The starting design was a 66-residue helical minibinder modelled against FlgB, a flagellar basal body rod protein from Chlamydiia. All structures and binding outcomes below are predictions, with no experimental measurements behind them.

Target: MLSKLGHKNFTLLSKLLDLHSSRHRVHAQNIANVNTPNYRRREFKFNKALRNAMEGGTAAHYKSMQGWVDRPNNTPIRNNGNNVDIDMEMVSMQENSASYEIYSQLYTKRSQAVRSAIKGGM

Starting design: MSDEALLEALLAQALAQADGGNPSDPEERKAYRRGLRDIKKAVAPDKTDEEIDAMDYDDILREIPQ

The two are predicted to dock like this:
Amino acid sequence: MLSKLGHKNFTLLSKLLDLHSSRHRVHAQNIANVNTPNYRRREFKFNKALRNAMEGGTAAHYKSMQGWVDRPNNTPIRNNGNNVDIDMEMVSMQENSASYEIYSQLYTKRSQAVRSAIKGGM
Amino acid sequence: MSDEALLEALLAQALAQADGGNPSDPEERKAYRRGLRDIKKAVAPDKTDEEIDAMDYDDILREIPQ
Repeated sequence: MLSKLGHKNFTLLSKLLDLHSSRHRVHAQNIANVNTPNYRRREFKFNKALRNAMEGGTAAHYKSMQGWVDRPNNTPIRNNGNNVDIDMEMVSMQENSASYEIYSQLYTKRSQAVRSAIKGGM
Repeated sequence: MSDEALLEALLAQALAQADGGNPSDPEERKAYRRGLRDIKKAVAPDKTDEEIDAMDYDDILREIPQ
């Protein structure tokens, strides 16, 4: 039981890192194309996958989480046909990175505690 | 504080960001701030609301229990 809770936590943290890494890359792609004519921003979504995993609450449900890329029409289209809002993308990317750092620190601290116990046996 | 409480707060914060993070959307801004506040409360359950509101990201990282 306790090992299942521990495995569940590592699986969740690993998956959250993956989802936020994918989201960061999509923000970076939009920023790189802020002046590309007719470019439409991408959005990495994972809210349905996360809600489903929360309802199931097991490591298997967390491991099965997948996001997807969407092209929303929720920002103004500029004269060049581009709808990237650079200030919005930068703020969202910064918030995503902050969350990633929290998850990364928690994952690293738990992994280091296990490594120290194993390494002490060498 | 239990791993379950921290896990629930992390999931709530991740959910607040799951729709792509439009900072111009007032509901996404409220959800993000609420989720961050819940993480602060999970890592520092004995702090007052004023102390929680004063925490930054470095404070959160310092409070992570492991």

Binder helix 1 laid its leucines against target Leu12, Leu50, Met54, Ile102, Tyr103 and Leu106, while its Asp3 formed a salt bridge with target Arg110. The following loop reached target Glu43, Asn47, Met88 and Val91. Helix 2 met target Glu95 through Arg29 and Tyr32, and helix 4 gathered around target Ile102. Each design was made from, and compared with, the best so far, termed the parent.

## Design 1

Alanine 14 to phenylalanine with glycine 21 to tryptophan was classified as strongly affinity-reducing in the prediction. Ala14, in helix 1, had only grazed target Leu50 and Tyr103, as loop residue Gly21 had target Glu43 and Ser92. No reliable pose emerged, possibly because one or both aromatic rings lacked room.

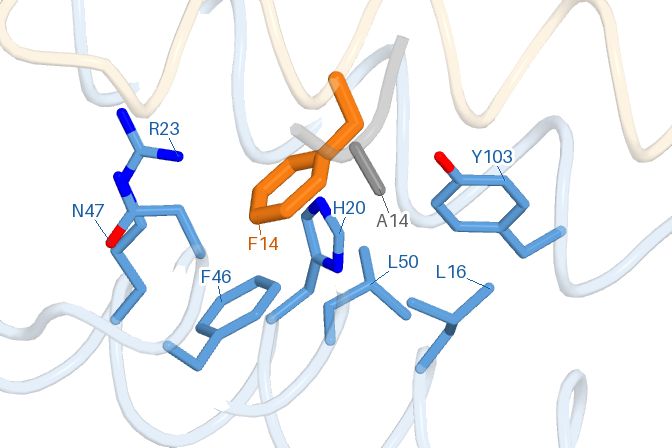
Alanine 14 to phenylalanine near target Leu16, Phe46, Leu50 and Tyr103, with the old side chain gray, the new one orange and target residues blue. Each close-up shows one of several predicted models, with close polar atoms joined by dashes; only those that persist from model to model count as bonds in the text.

## Design 2

With proline 65 to arginine, the binder was predicted to outperform the parent. Pro65, at the end of helix 4, had made no lasting target contact. Arg65 rested against target Gln105, as did neighboring Ile64, suggesting that a long, flexible side chain extended the interface. This became the parent.

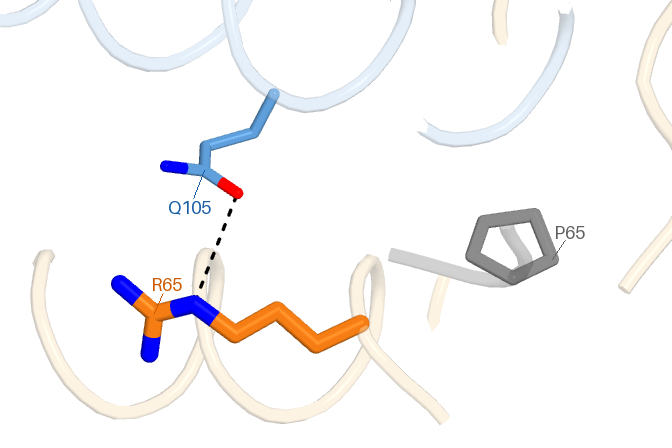
Proline 65 to arginine beside target Gln105, with the old binder overlaid on the new pose.

## Design 3

Swapping aspartate 3 to tyrosine and leucine 10 to phenylalanine gave a weaker predicted binder. In helix 1, Tyr3 lay against target Leu106 and Arg110 and hydrogen-bonded to the Leu106 backbone, but gave up the Arg110 salt bridge. Phe10 kept contact with target Tyr103 and Leu106 and added Ile102. The added packing may not have repaid the lost charge pair, although neither mutation was isolated.

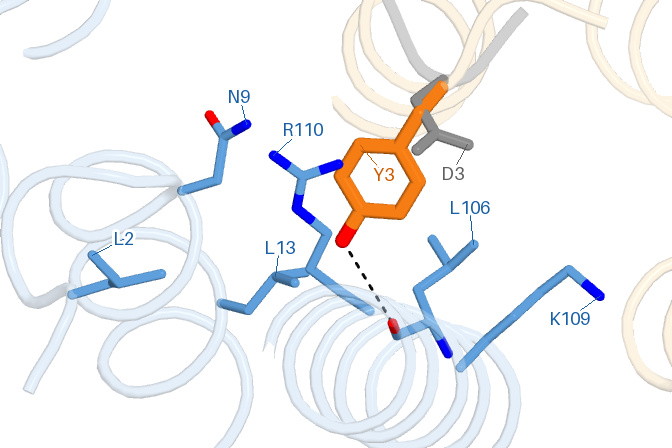
Aspartate 3 to tyrosine near target Leu2, Leu106 and Arg110.

## Design 4

Given leucine 11 to methionine, the binder was expected to bind much as the parent did. Both side chains sat against target Leu12 and Met54, so this greasy patch beside helix 1 seemed to accept either. The parent was retained.

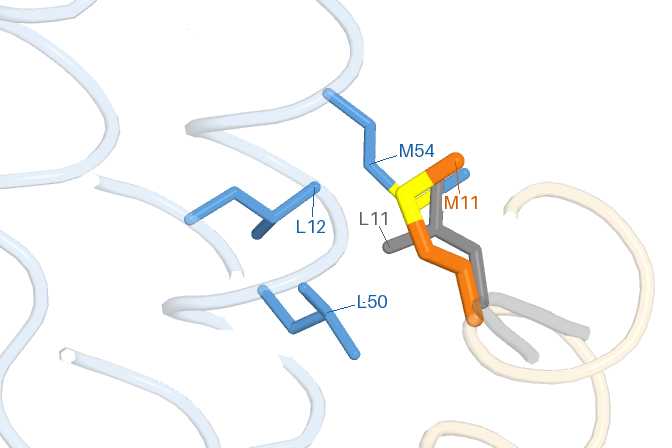
Leucine 11 to methionine near target Leu12, Leu50 and Met54.

## Design 5

Prediction placed leucine 6 to proline below the parent. Leu6 had leaned on target Leu106, whereas Pro6 merely brushed target Asn9. The pose shifted, and binder Gln17 lost its hydrogen bond to target Ser99. Proline lacks both leucine's reach and a backbone amide hydrogen, so it may have unsettled helix 1 as well as removing packing.

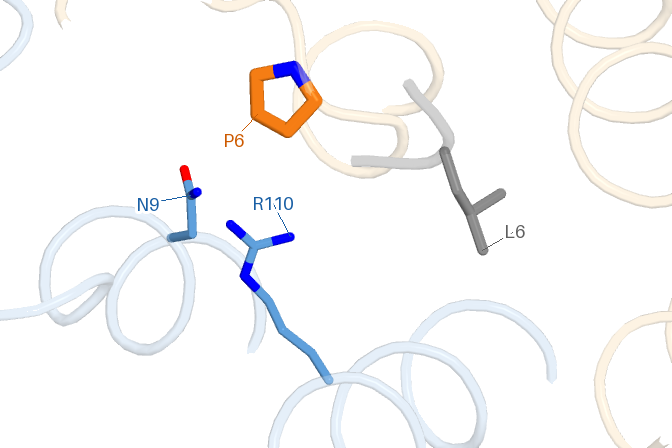
Leucine 6 to proline near target Asn9 and Arg110, with the old binder overlaid on the new pose.

## Design 6

Leucine 15 to methionine with alanine 18 to leucine was classed as reducing predicted affinity. Late in helix 1, Leu15 had contacted target Leu50, Arg51 and Met54, and Ala18 had nestled against target Phe46 and Asn47. The mutant could not be placed with confidence. Crowding at position 18 was a plausible but unconfirmed cause.

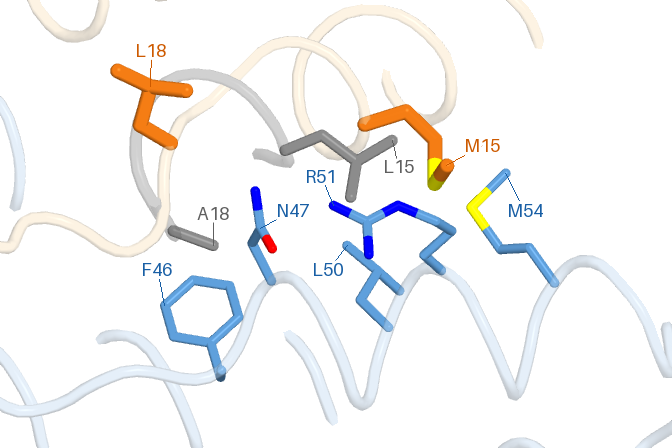
Leucine 15 to methionine and alanine 18 to leucine near target Phe46, Asn47, Leu50 and Met54.

## Design 7

Carrying proline 23 to phenylalanine and isoleucine 64 to aspartate, the binder greatly underperformed the parent in the prediction. Loop residue Pro23 had touched target Met88, and Ile64 had covered target Ile102, Gln105 and Leu106. The pose became uncertain. A carboxylate probably suited that largely nonpolar surface poorly, though the bulkier loop could also have contributed.

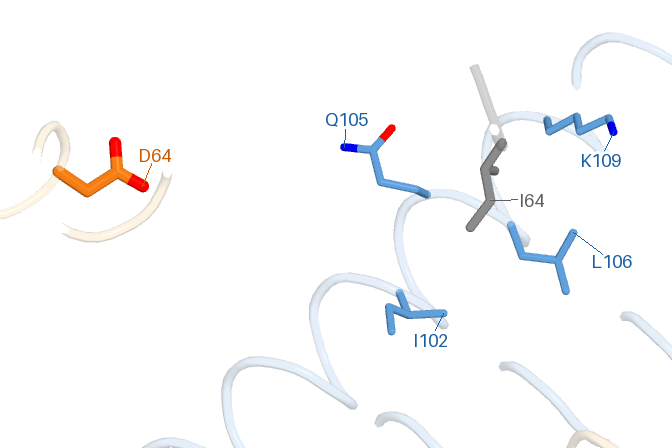
Isoleucine 64 to aspartate near target Ile102, Gln105 and Leu106, with the variant overlaid on the earlier design's pose.

## Design 8

Introducing glycine 21 to valine and tyrosine 32 to histidine weakened predicted binding. Gly21 had been only marginally in contact with target Glu43 and Asn74, while Tyr32, in helix 2, had rested on target Glu95. No dependable pose was found, leaving the cause unresolved.

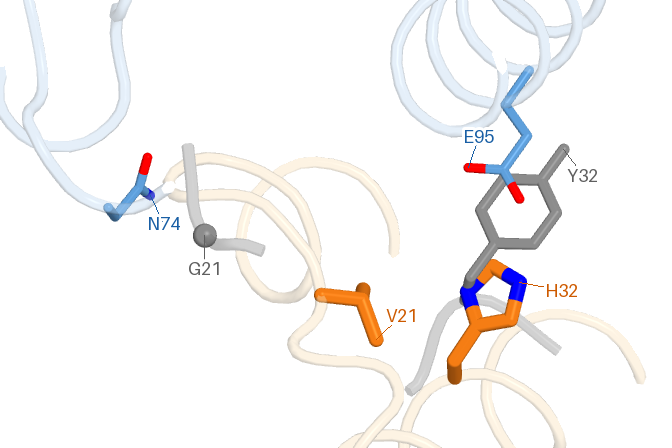
Tyrosine 32 to histidine and glycine 21 to valine near target Asn74 and Glu95.

## Design 9

With leucine 7 to lysine and glycine 20 to alanine, the binder was expected to bind far worse. Leu7, in helix 1, had touched target Asn9, and the Gly20 backbone had hydrogen-bonded to target Glu43. The model settled on no clear arrangement. Lysine may have been repelled by nearby target Lys8, or the loop may have needed glycine's backbone freedom.

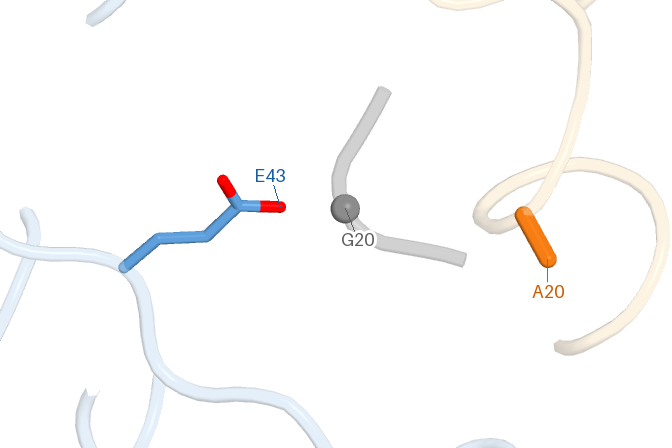
Glycine 20 to alanine near target Glu43, with the variant overlaid on the earlier design's pose.

## Design 10

Glutamine 13 to histidine with alanine 18 to serine was computed to rank far above the parent. Gln13, in helix 1, had lacked a stable partner, but His13 packed against target Ser99 and Tyr103 and hydrogen-bonded to the latter. Ser18 kept alanine's contacts with target Phe46 and Asn47 and added backbone-to-backbone hydrogen bonding to them. A polar ring and a small residue permitting close approach may both have helped. Both were carried forward.

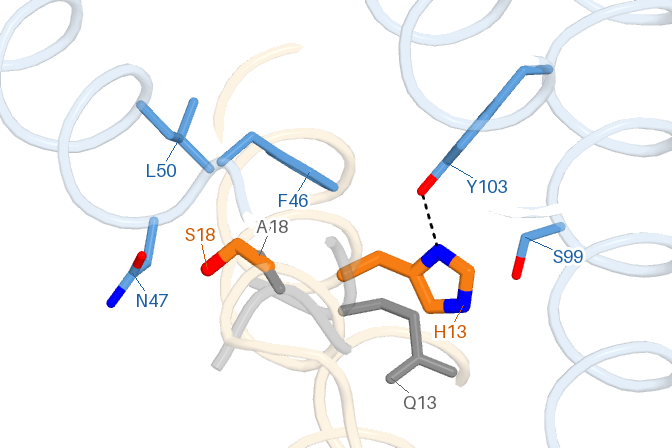
Alanine 18 to serine and glutamine 13 to histidine near target Phe46, Asn47, Ser99 and Tyr103.

## Design 11

The predicted classification of glycine 21 to threonine with arginine 33 to glutamate was strongly affinity-reducing. Where glycine had scarcely reached the target, Thr21 hydrogen-bonded to target Ser92 and, through its backbone, to target Glu43. Position 33, in helix 2, had no steady target contact before or after. Contacts shifted early in helix 1, but did not readily explain the loss.

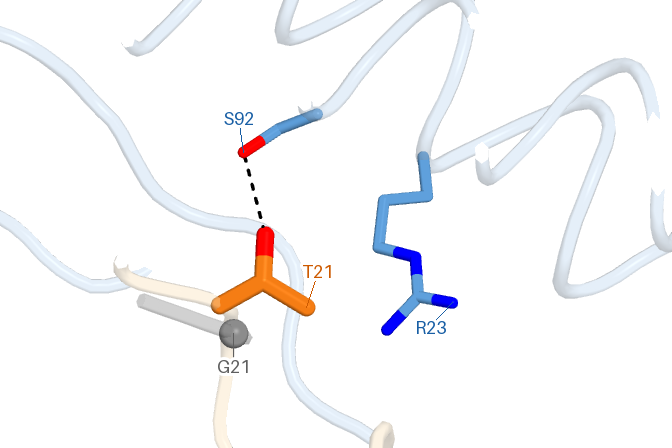
Glycine 21 to threonine near target Arg23 and Ser92.

## Design 12

Assessed with glycine 21 to threonine and aspartate 38 to methionine, the binder was predicted to outperform the parent. Thr21 again bonded to target Glu43 and Ser92, a polar setting suited to its hydroxyl. Neither residue at position 38, in helix 2, held a target contact.

Since Design 11 shared Thr21, the contrast pointed to indirect effects of Glu33, Met38 or both, perhaps on the binder's charge or fold. Threonine's own contribution remained unknown. This design became the parent.

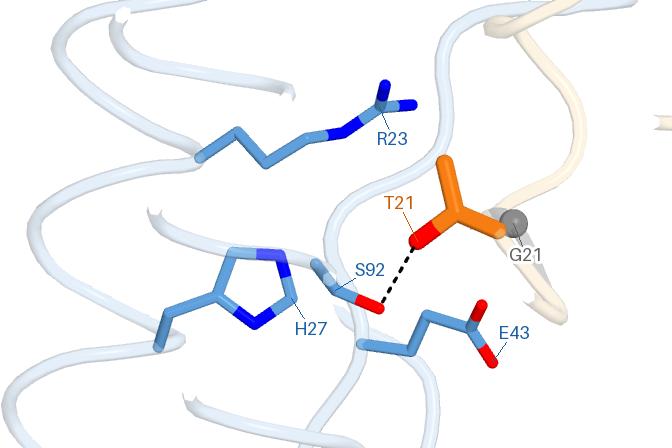
Glycine 21 to threonine near target Arg23, His27, Glu43 and Ser92.

## Design 13

Swapping proline 23 to valine and leucine 61 to isoleucine left predicted binding about the same. Val23 preserved the loop's contact with target Val91. In helix 4, Ile61 kept target Glu101 and Ile102 and added Gln105. Similarly sized nonpolar residues apparently sufficed, and the parent was retained.

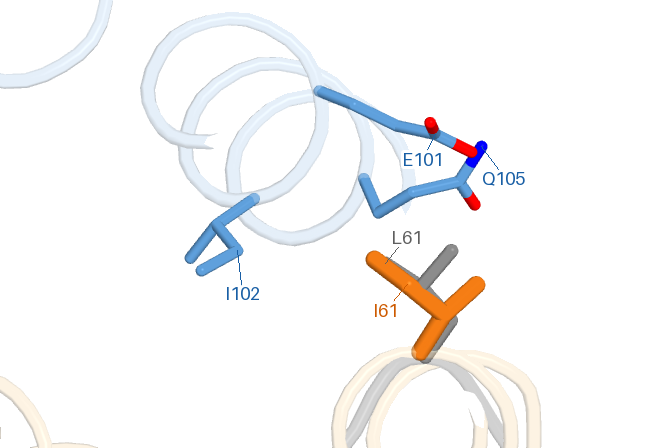
Leucine 61 to isoleucine near target Glu101, Ile102 and Gln105.

## Design 14

Given leucine 7 to glutamate and isoleucine 64 to serine, the binder was expected to bind worse. Glu7 traded packing on target Leu5 and Lys8 for a salt bridge with Lys8 and a hydrogen bond to target Tyr62. Ser64 still touched target Leu106 but lost Gln105 and a backbone hydrogen bond to Lys109. The new polar bonds seemingly failed to offset the lost packing.

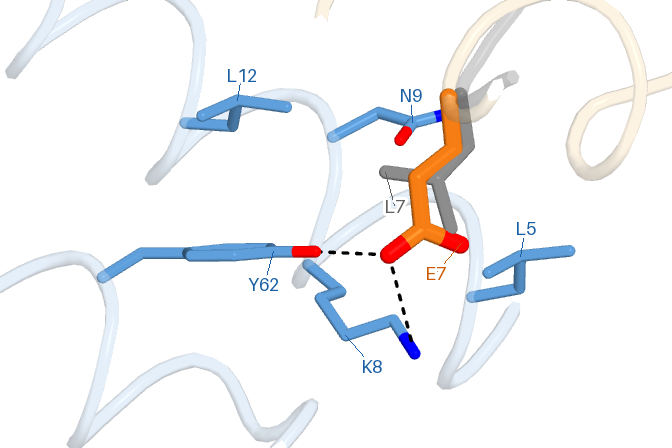
Leucine 7 to glutamate near target Leu5, Lys8 and Tyr62.

## Design 15

Prediction put aspartate 3 to glutamate with leucine 10 to phenylalanine far below the parent. Glu3 kept the salt bridge with target Arg110 but lost contact with target Leu5 and Asn9. Phe10 stayed on target Tyr103 while exchanging Leu12 and Leu13 for Ile102 and Leu106. As Design 3 also carried Phe10, the ring may have displaced helix 1, but both designs altered Asp3 too.

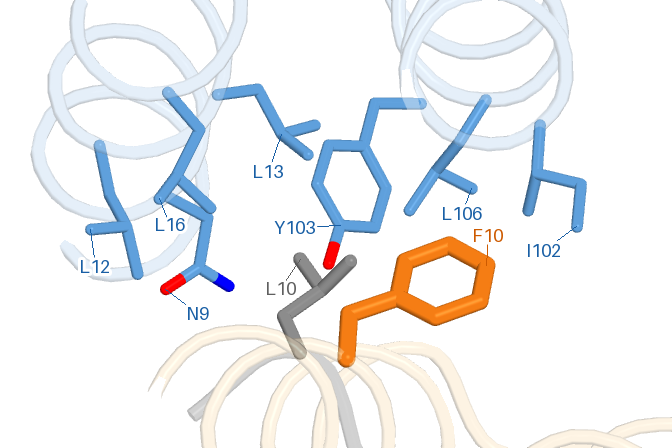
Leucine 10 to phenylalanine near target Leu12, Leu13, Ile102, Tyr103 and Leu106.

## Design 16

Tyrosine 57 to leucine was classified as neutral for predicted affinity. In helix 4, leucine kept tyrosine's packing on target Ala98 and Ile102 while losing Glu101, suggesting that nonpolar coverage mattered more than the ring or hydroxyl. The parent was retained.

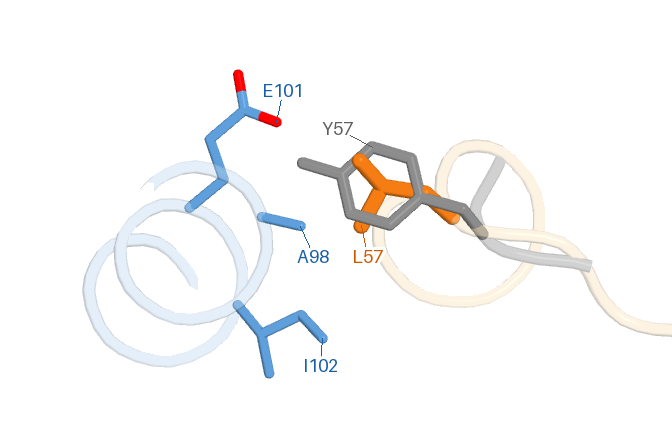
Tyrosine 57 to leucine near target Ala98, Glu101 and Ile102.

## Final design and target preferences

Design 12 was the best overall, with a confidently modelled interface and predicted binding far better than at the start. It carried His13, Ser18, Thr21, Met38 and Arg65.

Final design: MSDEALLEALLAHALAQSDGTNPSDPEERKAYRRGLRMIKKAVAPDKTDEEIDAMDYDDILREIRQ

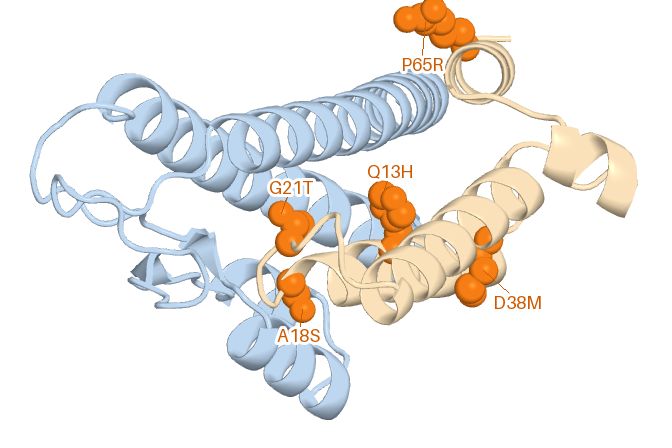
The final complex, with the target pale blue, the binder pale orange and side chains differing from the start as orange spheres.

The predictions favored a nonpolar core. Binder leucines 6, 7, 10, 11 and 15 covered a surface including target Leu5, Leu12, Leu50, Met54, Tyr103 and Leu106, while binder positions 57, 60, 61 and 64 covered Ile102 and its neighbors. Similar nonpolar residues were tolerated at binder positions 11, 23, 57 and 61.

Around that core, they favored Asp3 facing target Arg110, Arg29 facing target Glu95, His13 at target Tyr103, a small Ser18 against target Phe46 and Asn47, and Thr21 near target Glu43 and Ser92. Arg65 improved predicted binding on its own.

They disfavored proline at binder position 6. With less certainty, because the mutations came in pairs, they also disfavored bulky residues at 10, 14 and 18, tryptophan or valine at 21, charged or polar residues at 7 and 64, glutamate at 33, and replacement of Asp3 or Gly20.